Fitting an antibody to a ferredoxin domain oxidoreductase

How does an antibody hold a surface made largely of loops, where prolines, cysteines and other nonpolar residues lie among exposed backbone groups and scattered charges? It has to cover the greasy patches while finding partners for the polar atoms it buries. This is the problem posed by a ferredoxin domain oxidoreductase from Sphingomonadaceae, and the binder is an antibody Fv. All structures and binding outcomes here come from computation, with none measured by experiment.

Target sequence: MVSIESEVAIITADLEVVLGGTDHNLSWSSAHSLVAVMLQADLTPPFSCLVGKCGACLCTLVEGQVSMDHNEVLDDGDIAEGYVLGCQAKPLTPNVKITFD

Starting design: VH: EVQLVESGGGLVQPGGSLRLSCAASGFTYSNYASHWVRQAPGKGLEWVAYIVTKKGITDYADSVKGRFTISADTSKNTAYLQMNSLRAEDTAVYYCSRLAPSENKDDESYYWGQGTLVTVSS VL: DIQMTQSPSSLSASVGDRVTITCRASQAISEALAWYQQKPGKAPKLLIYAAAYLQSGVPSRFSGSGSGTDFTLTISSLQPEDFATYYCQSQYDGGTFGQGTKVEIK

Co-folded model of the target and the binder:
Amino acid sequence: MVSIESEVAIITADLEVVLGGTDHNLSWSSAHSLVAVMLQADLTPPFSCLVGKCGACLCTLVEGQVSMDHNEVLDDGDIAEGYVLGCQAKPLTPNVKITFD
Amino acid sequence: EVQLVESGGGLVQPGGSLRLSCAASGFTYSNYASHWVRQAPGKGLEWVAYIVTKKGITDYADSVKGRFTISADTSKNTAYLQMNSLRAEDTAVYYCSRLAPSENKDDESYYWGQGTLVTVSS
Amino acid sequence: DIQMTQSPSSLSASVGDRVTITCRASQAISEALAWYQQKPGKAPKLLIYAAAYLQSGVPSRFSGSGSGTDFTLTISSLQPEDFATYYCQSQYDGGTFGQGTKVEIK
């Protein structure tokens, strides 16, 4: 389901992201995907294609809501279980928690 | 420390089969992209296949589709390449590679094995 | 089905030179592009991923740029250890490599 209107205001979320068992706290602007903001913070999240086709960037949403710009991998059941493609994700709520573990 | 070790290469006749393994140590992630890349003697790099483990998504180079199958056993931290109907042009060193996610800019995040030689000759 | 075209196929340069290698994709691949260095008898070594991100342990004289179809690897001041073959790779659809660029000492 597409939840984004054609002109979406930039929001900034407080992001808690778990990678390799370690919690990282980042400021996450909706101008950047989750993978992009993590790379900017000198983390290396999992990814390959960066375009929502391969699923290497798969992670799990624990708190908050996100949108995905493009998704060829996850079905509605996956999304209902909280799966997210990190290379496509943008924050929709001011607090988001995500785990790659 | 992360290491990838390829095995299973050797000499095989045209039409034969081989199974390559890429065993990883030091990886803690169950969802990853694992690749096979080959290099024929004196030639450039040629991508062969990848698998993304959680969703089981695979893709293959046109030159190997229908003959090669990539798979992974995440409980053994190992990826496999089953090679059937081998041809002389499949002769190459086969490398596996994998991204290991990192929380530290000083750590290597892309890893390659040292390669295993496959020779297809009568 | 993505083709990756590198230019030039080879070049000769002196230590200290600025070296530029280009890679063009047959279709847009966003930033899903990597650059590798390979020396004879060795496995390839990743230099740049996601078009512009420097792999850990790679000297800062290496940089990457580009998006869409046109990408560039730059070595700002060539060093003796940089004589090697360089490959671009699309990760957009599979993992197609360019044909390689051999950098030789002048």
């Amino acid at each position: 389901m597409v939840s984004i209107e054609s002109e979406v205001a930039i929001i900034t979320a407080d992001l808690e992201v778990v990678l390799g068992g370690t919690d990282h706290n980042l400021s996450w602007s909706s101008a950047h995907s989750l993978v992009a903001v993590m790379l900017q913070a000198d983390l290396t999240p999992p990814f390959s294609c960066l375009v929502g086709k391969c699923g290497a960037c798969l992670c799990t949403l624990v708190e908050g809501q996100v949108s995905m710009d493009h998704n060829e991998v996850l079905d509605d059941g996956d999304i209902a279980e909280g799966y997210v493609l990190g290379c496509q994700a943008k924050p929709l709520t001011p607090n988001v928690k995500i785990t790659f573990d | 420390e992360v290491q990838l070790v390829e095995s299973g290469g050797g000499l095989v006749q045209p039409g034969g089969s081989l199974r390559l393994s890429c065993a990883a140590s030091g990886f803690t992630y169950s969802n990853y992209a694992s690749h096979w890349v080959r290099q024929a003697p004196g030639k450039g790099l040629e991508w062969v296949a990848y698998i993304v483990t959680k969703k089981g998504i695979t893709d293959y180079a046109d030159s190997v589709k229908g003959r090669f199958t990539i798979s992974a056993d995440t409980s053994k931290n190992t990826a496999y390449l089953q090679m059937n109907s081998l041809r002389a042009e499949d002769t190459a060193v086969y490398y596996c590679s994998r991204l290991a996610p990192s929380e530290n800019k000083d750590d290597e995040s892309y890893y390659w094995g040292q390669g295993t030689l496959v020779t297809v000759s009568s | 089905d993505i083709q990756m075209t590198q230019s030039p196929s080879s070049l000769s340069a002196s230590v200290g030179d600025r070296v530029t290698i280009t890679c063009r994709a047959s279709q847009a691949i966003s930033e899903a592009l990597a650059w590798y260095q390979q020396k004879p008898g060795k496995a390839p070594k990743l230099l740049i991923y996601a078009a512009a991100y420097l792999q850990s342990g790679v000297p800062s004289r290496f940089s990457g740029s580009g998006s869409g179809t046109d990408f560039t690897l730059t070595i700002s001041s060539l060093q003796p250890e940089d004589f090697a073959t360089y490959y671009c790779q699309s990760q957009y659809d599979g993992g197609t490599f360019g044909q390689g660029t051999k950098v030789e000492i002048k």

Numbering runs sequentially along each chain, without a standard antibody scheme. Each trial makes its replacements in the best design so far and is compared with that design.

What happens with heavy-chain I57D and light-chain Y53M? The pair comes out far behind in the prediction and is dropped. Originally, I57 in CDR-H2 rests against target C54 and V73, and Y53 in CDR-L2 against target L39. The variant has no reliable pose, so its contacts are unknown. A charge on a nonpolar patch may be costly, but so may the loss of the aromatic ring.

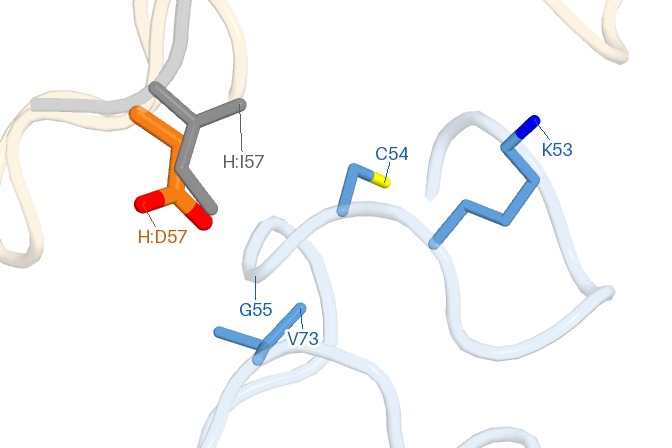
Heavy-chain I57D near target C54 and V73, with the old side chain gray, the new one orange and target residues blue. Each close-up shows one of several predicted models, with close polar atoms joined by dashes; some don't hold up in repeat predictions, and the text doesn't count them.

How do heavy-chain S102D and K105D, both in CDR-H3, fare? Computed binding goes down, and neither is kept. Position 102 still hydrogen-bonds to target T44, but D105 only grazes target D42, against which the lysine lay. Heavy-chain Y29 also leaves target L19. Extra negative charge beside an aspartate is a plausible cause.

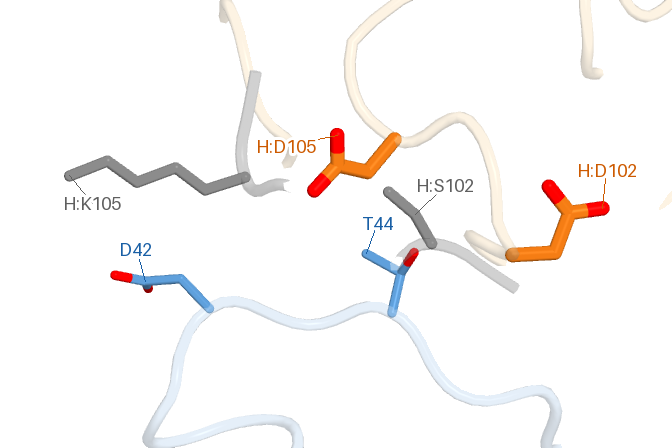
Heavy-chain S102D and K105D near target D42 and T44, with the old binder laid onto the new pose.

What about heavy-chain V52T with S109E? This variant underperforms in silico and is set aside. V52 in CDR-H2 covers target C54, G55 and A56, whereas the more polar threonine keeps only A56. In CDR-H3, the glutamate loses the serine's contact with target T44. Other contacts rearrange, including the loss of heavy-chain L99 from target F47, so the cost may be spread across the interface.

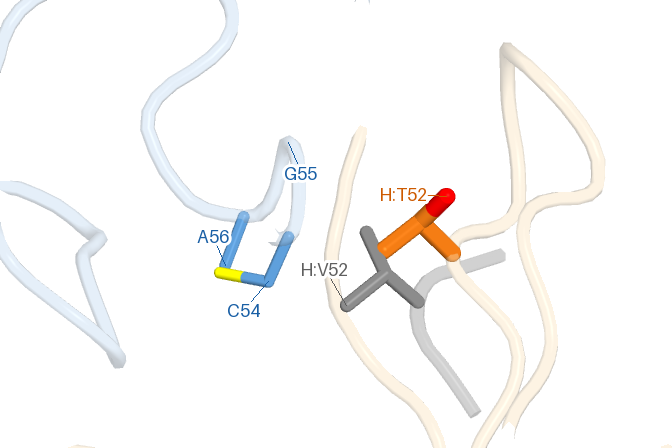
Heavy-chain V52T beside target C54, G55 and A56.

What follows from heavy-chain Y50F and V52L? The design is predicted to bind far more weakly, and both are discarded. The original CDR-H2 residues each touch target C54, but the variant yields no trustworthy pose. Although the replacements look conservative, one removes a hydroxyl and the other lengthens and reshapes a side chain, which suggests that nonpolar character alone is not enough here.

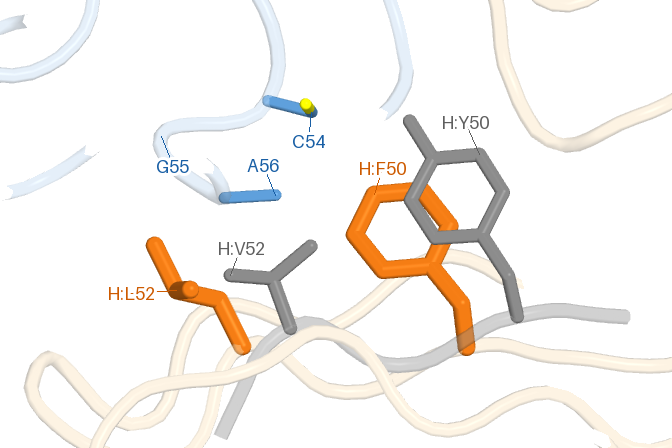
Heavy-chain V52L and Y50F by target C54, G55 and A56.

What is the effect of heavy-chain Y29N with E103D? The calculation favors the pair, which gives the new best design so far. In CDR-H1, the asparagine gives up the tyrosine's contacts with target L19 and G20. In CDR-H3, the shorter acid leaves target L19 and T22 and hydrogen-bonds to target H24, which it still lies against. Meanwhile, heavy-chain H35 and S109 gain hydrogen bonds to target S48 and T44, respectively. Better seating on that loop may outweigh the losses, though neither replacement can be credited alone.

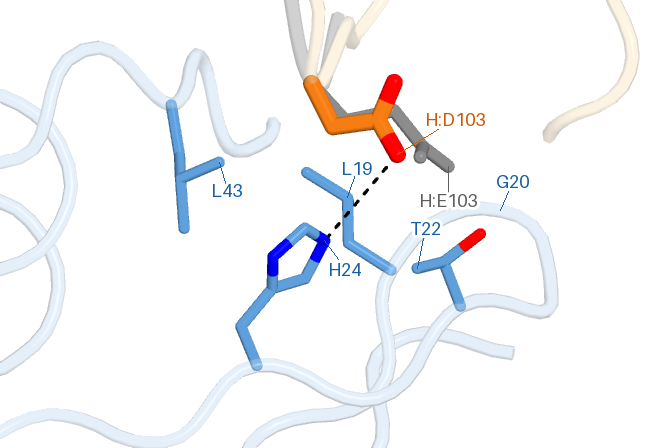
Heavy-chain E103D among target L19, T22 and H24.

Does light-chain Q91N make a difference? Computed binding stays about level, so the glutamine remains. In CDR-L3, it hydrogen-bonds to the backbone of target S48, while the shorter asparagine only brushes S48 and C49. The bond from heavy-chain S109 to target T44 also goes. The contacts do not explain why these losses cost so little.

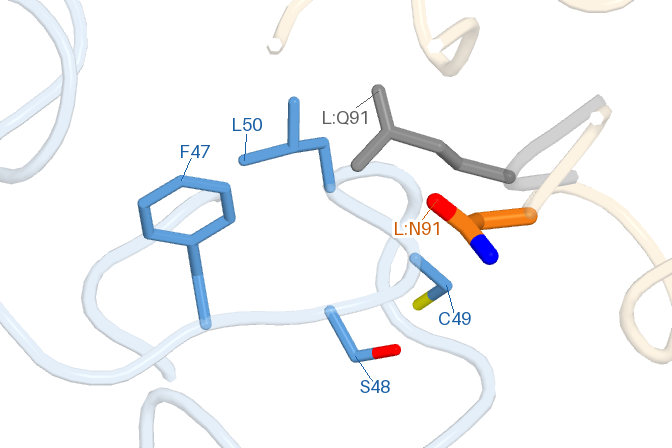
Light-chain Q91N near target S48 and C49.

How does heavy-chain L99F do? It is disfavored by the calculation, and the leucine stays. This CDR-H3 residue lies on target T44 and F47, while the phenylalanine takes T44, P45 and P46 and leaves F47. Light-chain A32 and A50 gain contacts, but heavy-chain H35 loses its bond to target S48. The larger ring may disturb the fit around it.

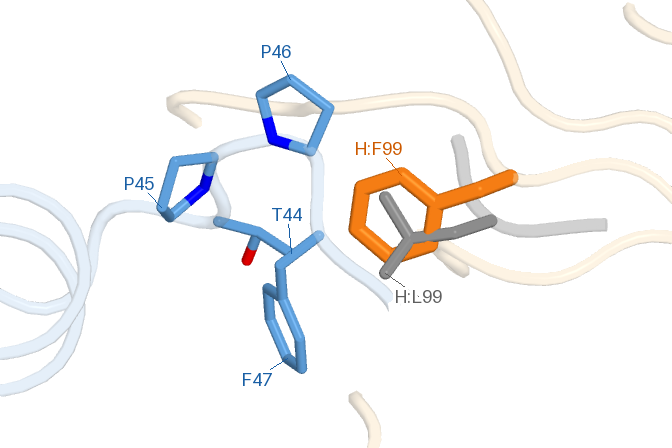
Heavy-chain L99F along target T44, P45, P46 and F47.

And light-chain Q91R? It outperforms in silico and joins the best design so far. Like the glutamine, the arginine hydrogen-bonds to target S48, although the bond from heavy-chain S109 to target T44 disappears. The gain belongs to this single replacement. Its reach and multiple hydrogen-bond donors may suit the site, and its positive charge may suit a target that is acidic overall.

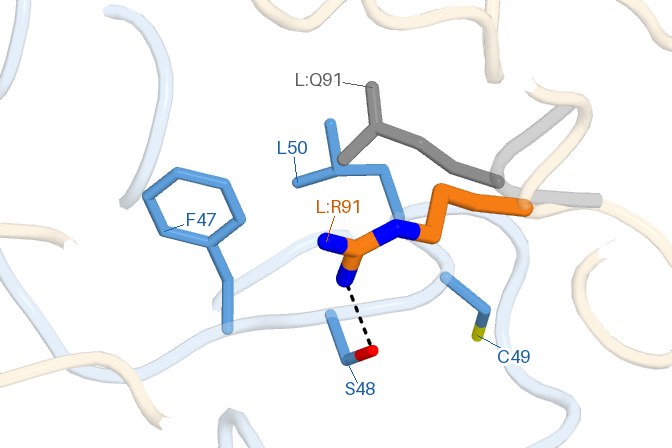
Light-chain Q91R beside target S48 and C49.

What do heavy-chain N31D and N104T bring? Computed binding drops sharply, and both are left behind. N31 in CDR-H1 hydrogen-bonds to the backbone of target G55 and A56, but the aspartate makes no lasting contact. Position 104 in CDR-H3 skims target D42 either way. Amid other shifts, heavy-chain H35 loses target S48 and V52 loses target C54. The likelier culprit is N31D, since aspartate cannot donate hydrogen bonds as the amide can.

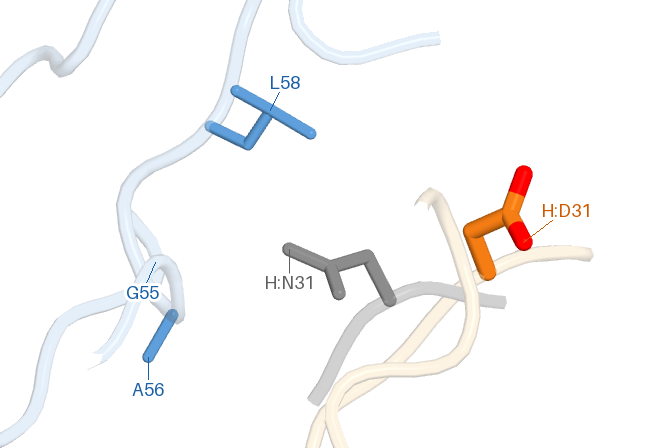
Heavy-chain N31D near target G55, A56 and L58.

What comes of heavy-chain D103I? It falls behind in the prediction, so the aspartate is retained. The isoleucine touches target H24 and L43 but cannot form the hydrogen bond to H24. Heavy-chain H35 also loses target S48, and P101 loses target P45. Nonpolar contact seems a poor substitute for a polar partner to this histidine.

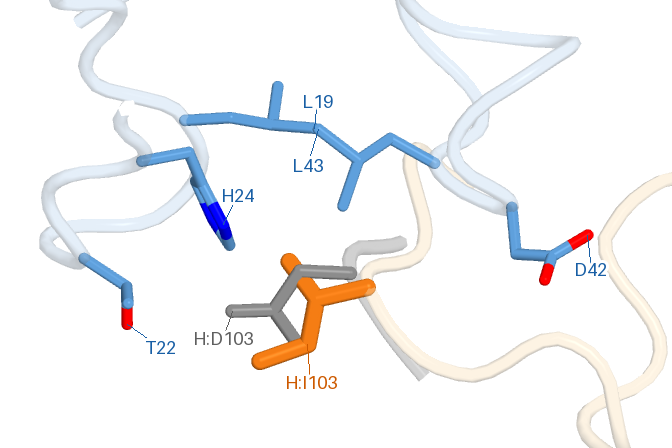
Heavy-chain D103I near target H24 and L43.

Where do heavy-chain H35Q and light-chain S30F lead? Weaker binding is predicted, and neither is carried forward. The glutamine in CDR-H1 fails to keep the histidine's bond to target S48. The phenylalanine in CDR-L1 hardly meets target V51, much like the serine, and only grazes E72. The pose moves, bringing heavy-chain K54 to target C59 and T60 but breaking the bonds of N31 to target G55 and A56. H35 may help hold the original alignment.

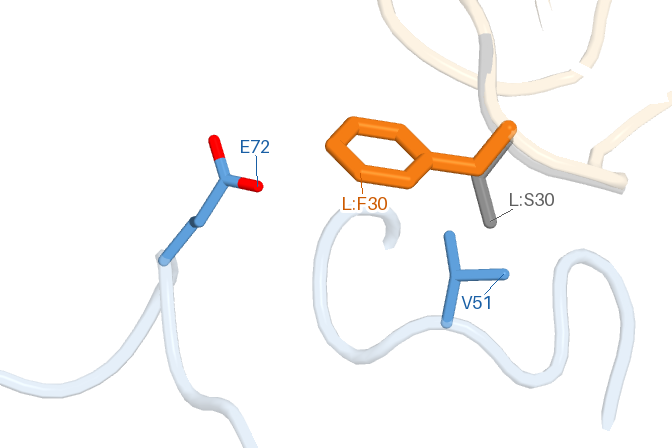
Light-chain S30F near target V51 and E72, with the old binder laid onto the new pose.

How do heavy-chain I57V and light-chain A32T compare? They come out ahead in the prediction, and both enter the best design so far. The valine keeps target C54 while giving up V73. In CDR-L1, the alanine only skims target C49 and V51, whereas the threonine settles against C49 and L50. Filling that gap could explain the gain, but the replacements are not tested separately.

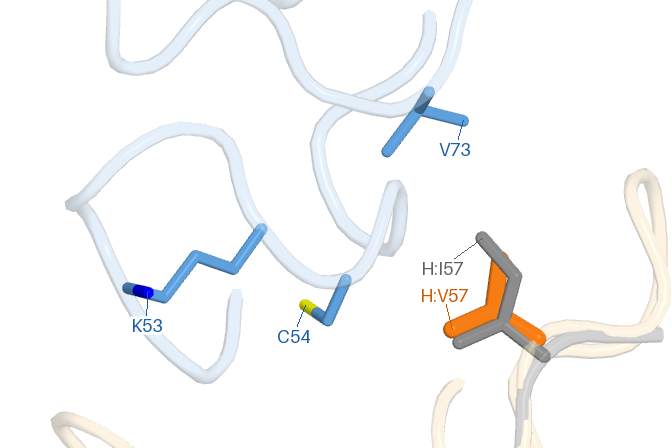
Heavy-chain I57V by target K53, C54 and V73.

What results from heavy-chain Y50R with light-chain A50W? The calculation disfavors them, and they are dropped. The tryptophan in CDR-L2 spreads over target V35, A36, L39 and L50, where the alanine only brushed L50. The arginine trades the tyrosine's contact with target C54 for a hydrogen bond to S48, while heavy-chain H35 and light-chain R91 lose theirs to that serine. Displacing those partners may cost more than the new nonpolar contact returns.

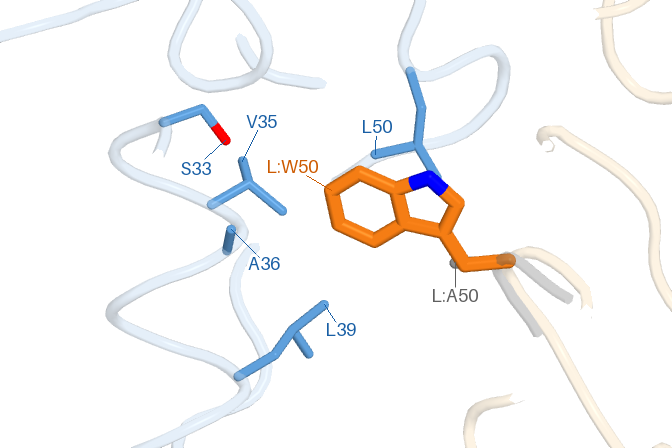
Light-chain A50W near target V35, A36, L39 and L50.

What do heavy-chain S109A and light-chain R91S do? Together they underperform in silico and are not adopted. The alanine scarcely reaches target T44, on which S109 rests, and S91 loses the arginine's hydrogen bond to target S48. Both shorter side chains seem to loosen the hold on the same loop, though their shares are unknown.

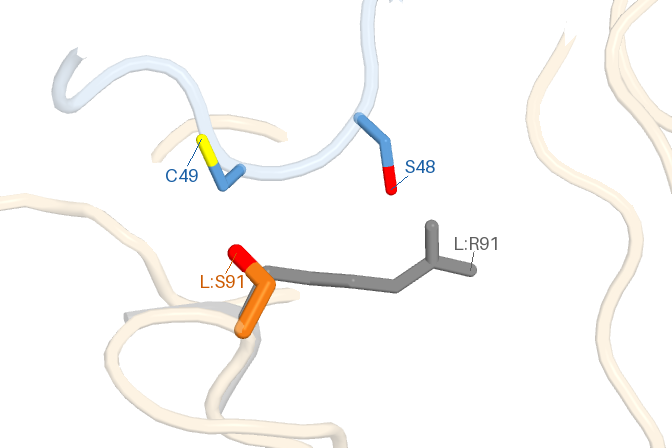
Light-chain R91S near target S48 and C49.

What about heavy-chain A33S and S102R? The variant is predicted to bind much more weakly, so the best design so far stands. Position 33 in CDR-H1 still only grazes target S48 and A56, and R102 keeps the backbone-to-backbone bond with target T44. Heavy-chain H35 loses its bond to target S48, but the contacts do not explain so large a fall.

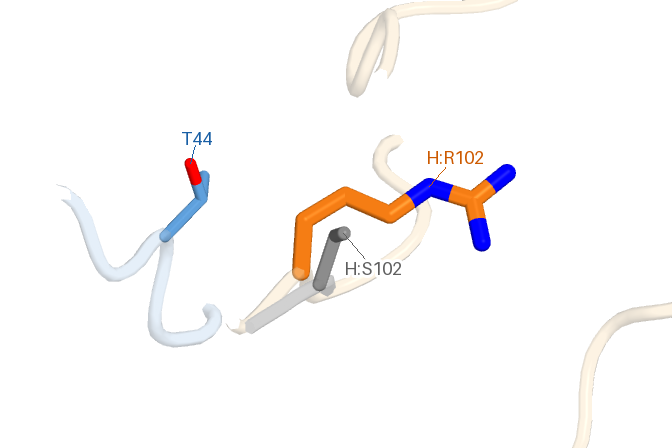
Heavy-chain S102R beside target T44.

The overall best design carries heavy-chain Y29N, I57V and E103D with light-chain A32T and Q91R. It comes out far ahead of the start in the prediction, with a confidently modelled interface.

Final design: VH: EVQLVESGGGLVQPGGSLRLSCAASGFTNSNYASHWVRQAPGKGLEWVAYIVTKKGVTDYADSVKGRFTISADTSKNTAYLQMNSLRAEDTAVYYCSRLAPSDNKDDESYYWGQGTLVTVSS VL: DIQMTQSPSSLSASVGDRVTITCRASQAISETLAWYQQKPGKAPKLLIYAAAYLQSGVPSRFSGSGSGTDFTLTISSLQPEDFATYYCQSRYDGGTFGQGTKVEIK

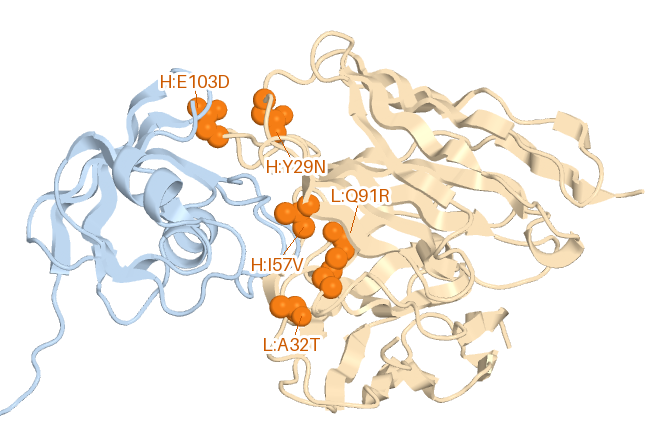
The whole final complex, with the target pale blue, the binder pale orange and side chains that differ from the start as orange spheres.

So what does this target want from a binder? The predictions favor a close fit along the target loop from T44 to A56, with hydrogen bonds from heavy-chain H35 and light-chain R91 to target S48. They also favor an amide at heavy-chain 31 for the backbone of target G55 and A56, and a short acid at heavy-chain 103 for target H24. Around target T44, the favored design keeps small serines at heavy-chain 102 and 109.

Nonpolar contact comes from heavy-chain Y50, V52 and V57 on target C54, heavy-chain L99 and P101 along target T44 to F47, and light-chain T32 on target C49 and L50. Light-chain Y49 and Y53 cover target L39, while heavy-chain K55 forms a salt bridge with target D78.

The predictions argue against more bulk at heavy-chain 99, a nonpolar residue at heavy-chain 103, and replacements that displace the partners of target S48. Less certainly, because these were tested in pairs, they disfavor new acids at heavy-chain 31, 57, 102, 105 and 109, and changes to heavy-chain Y50 and V52.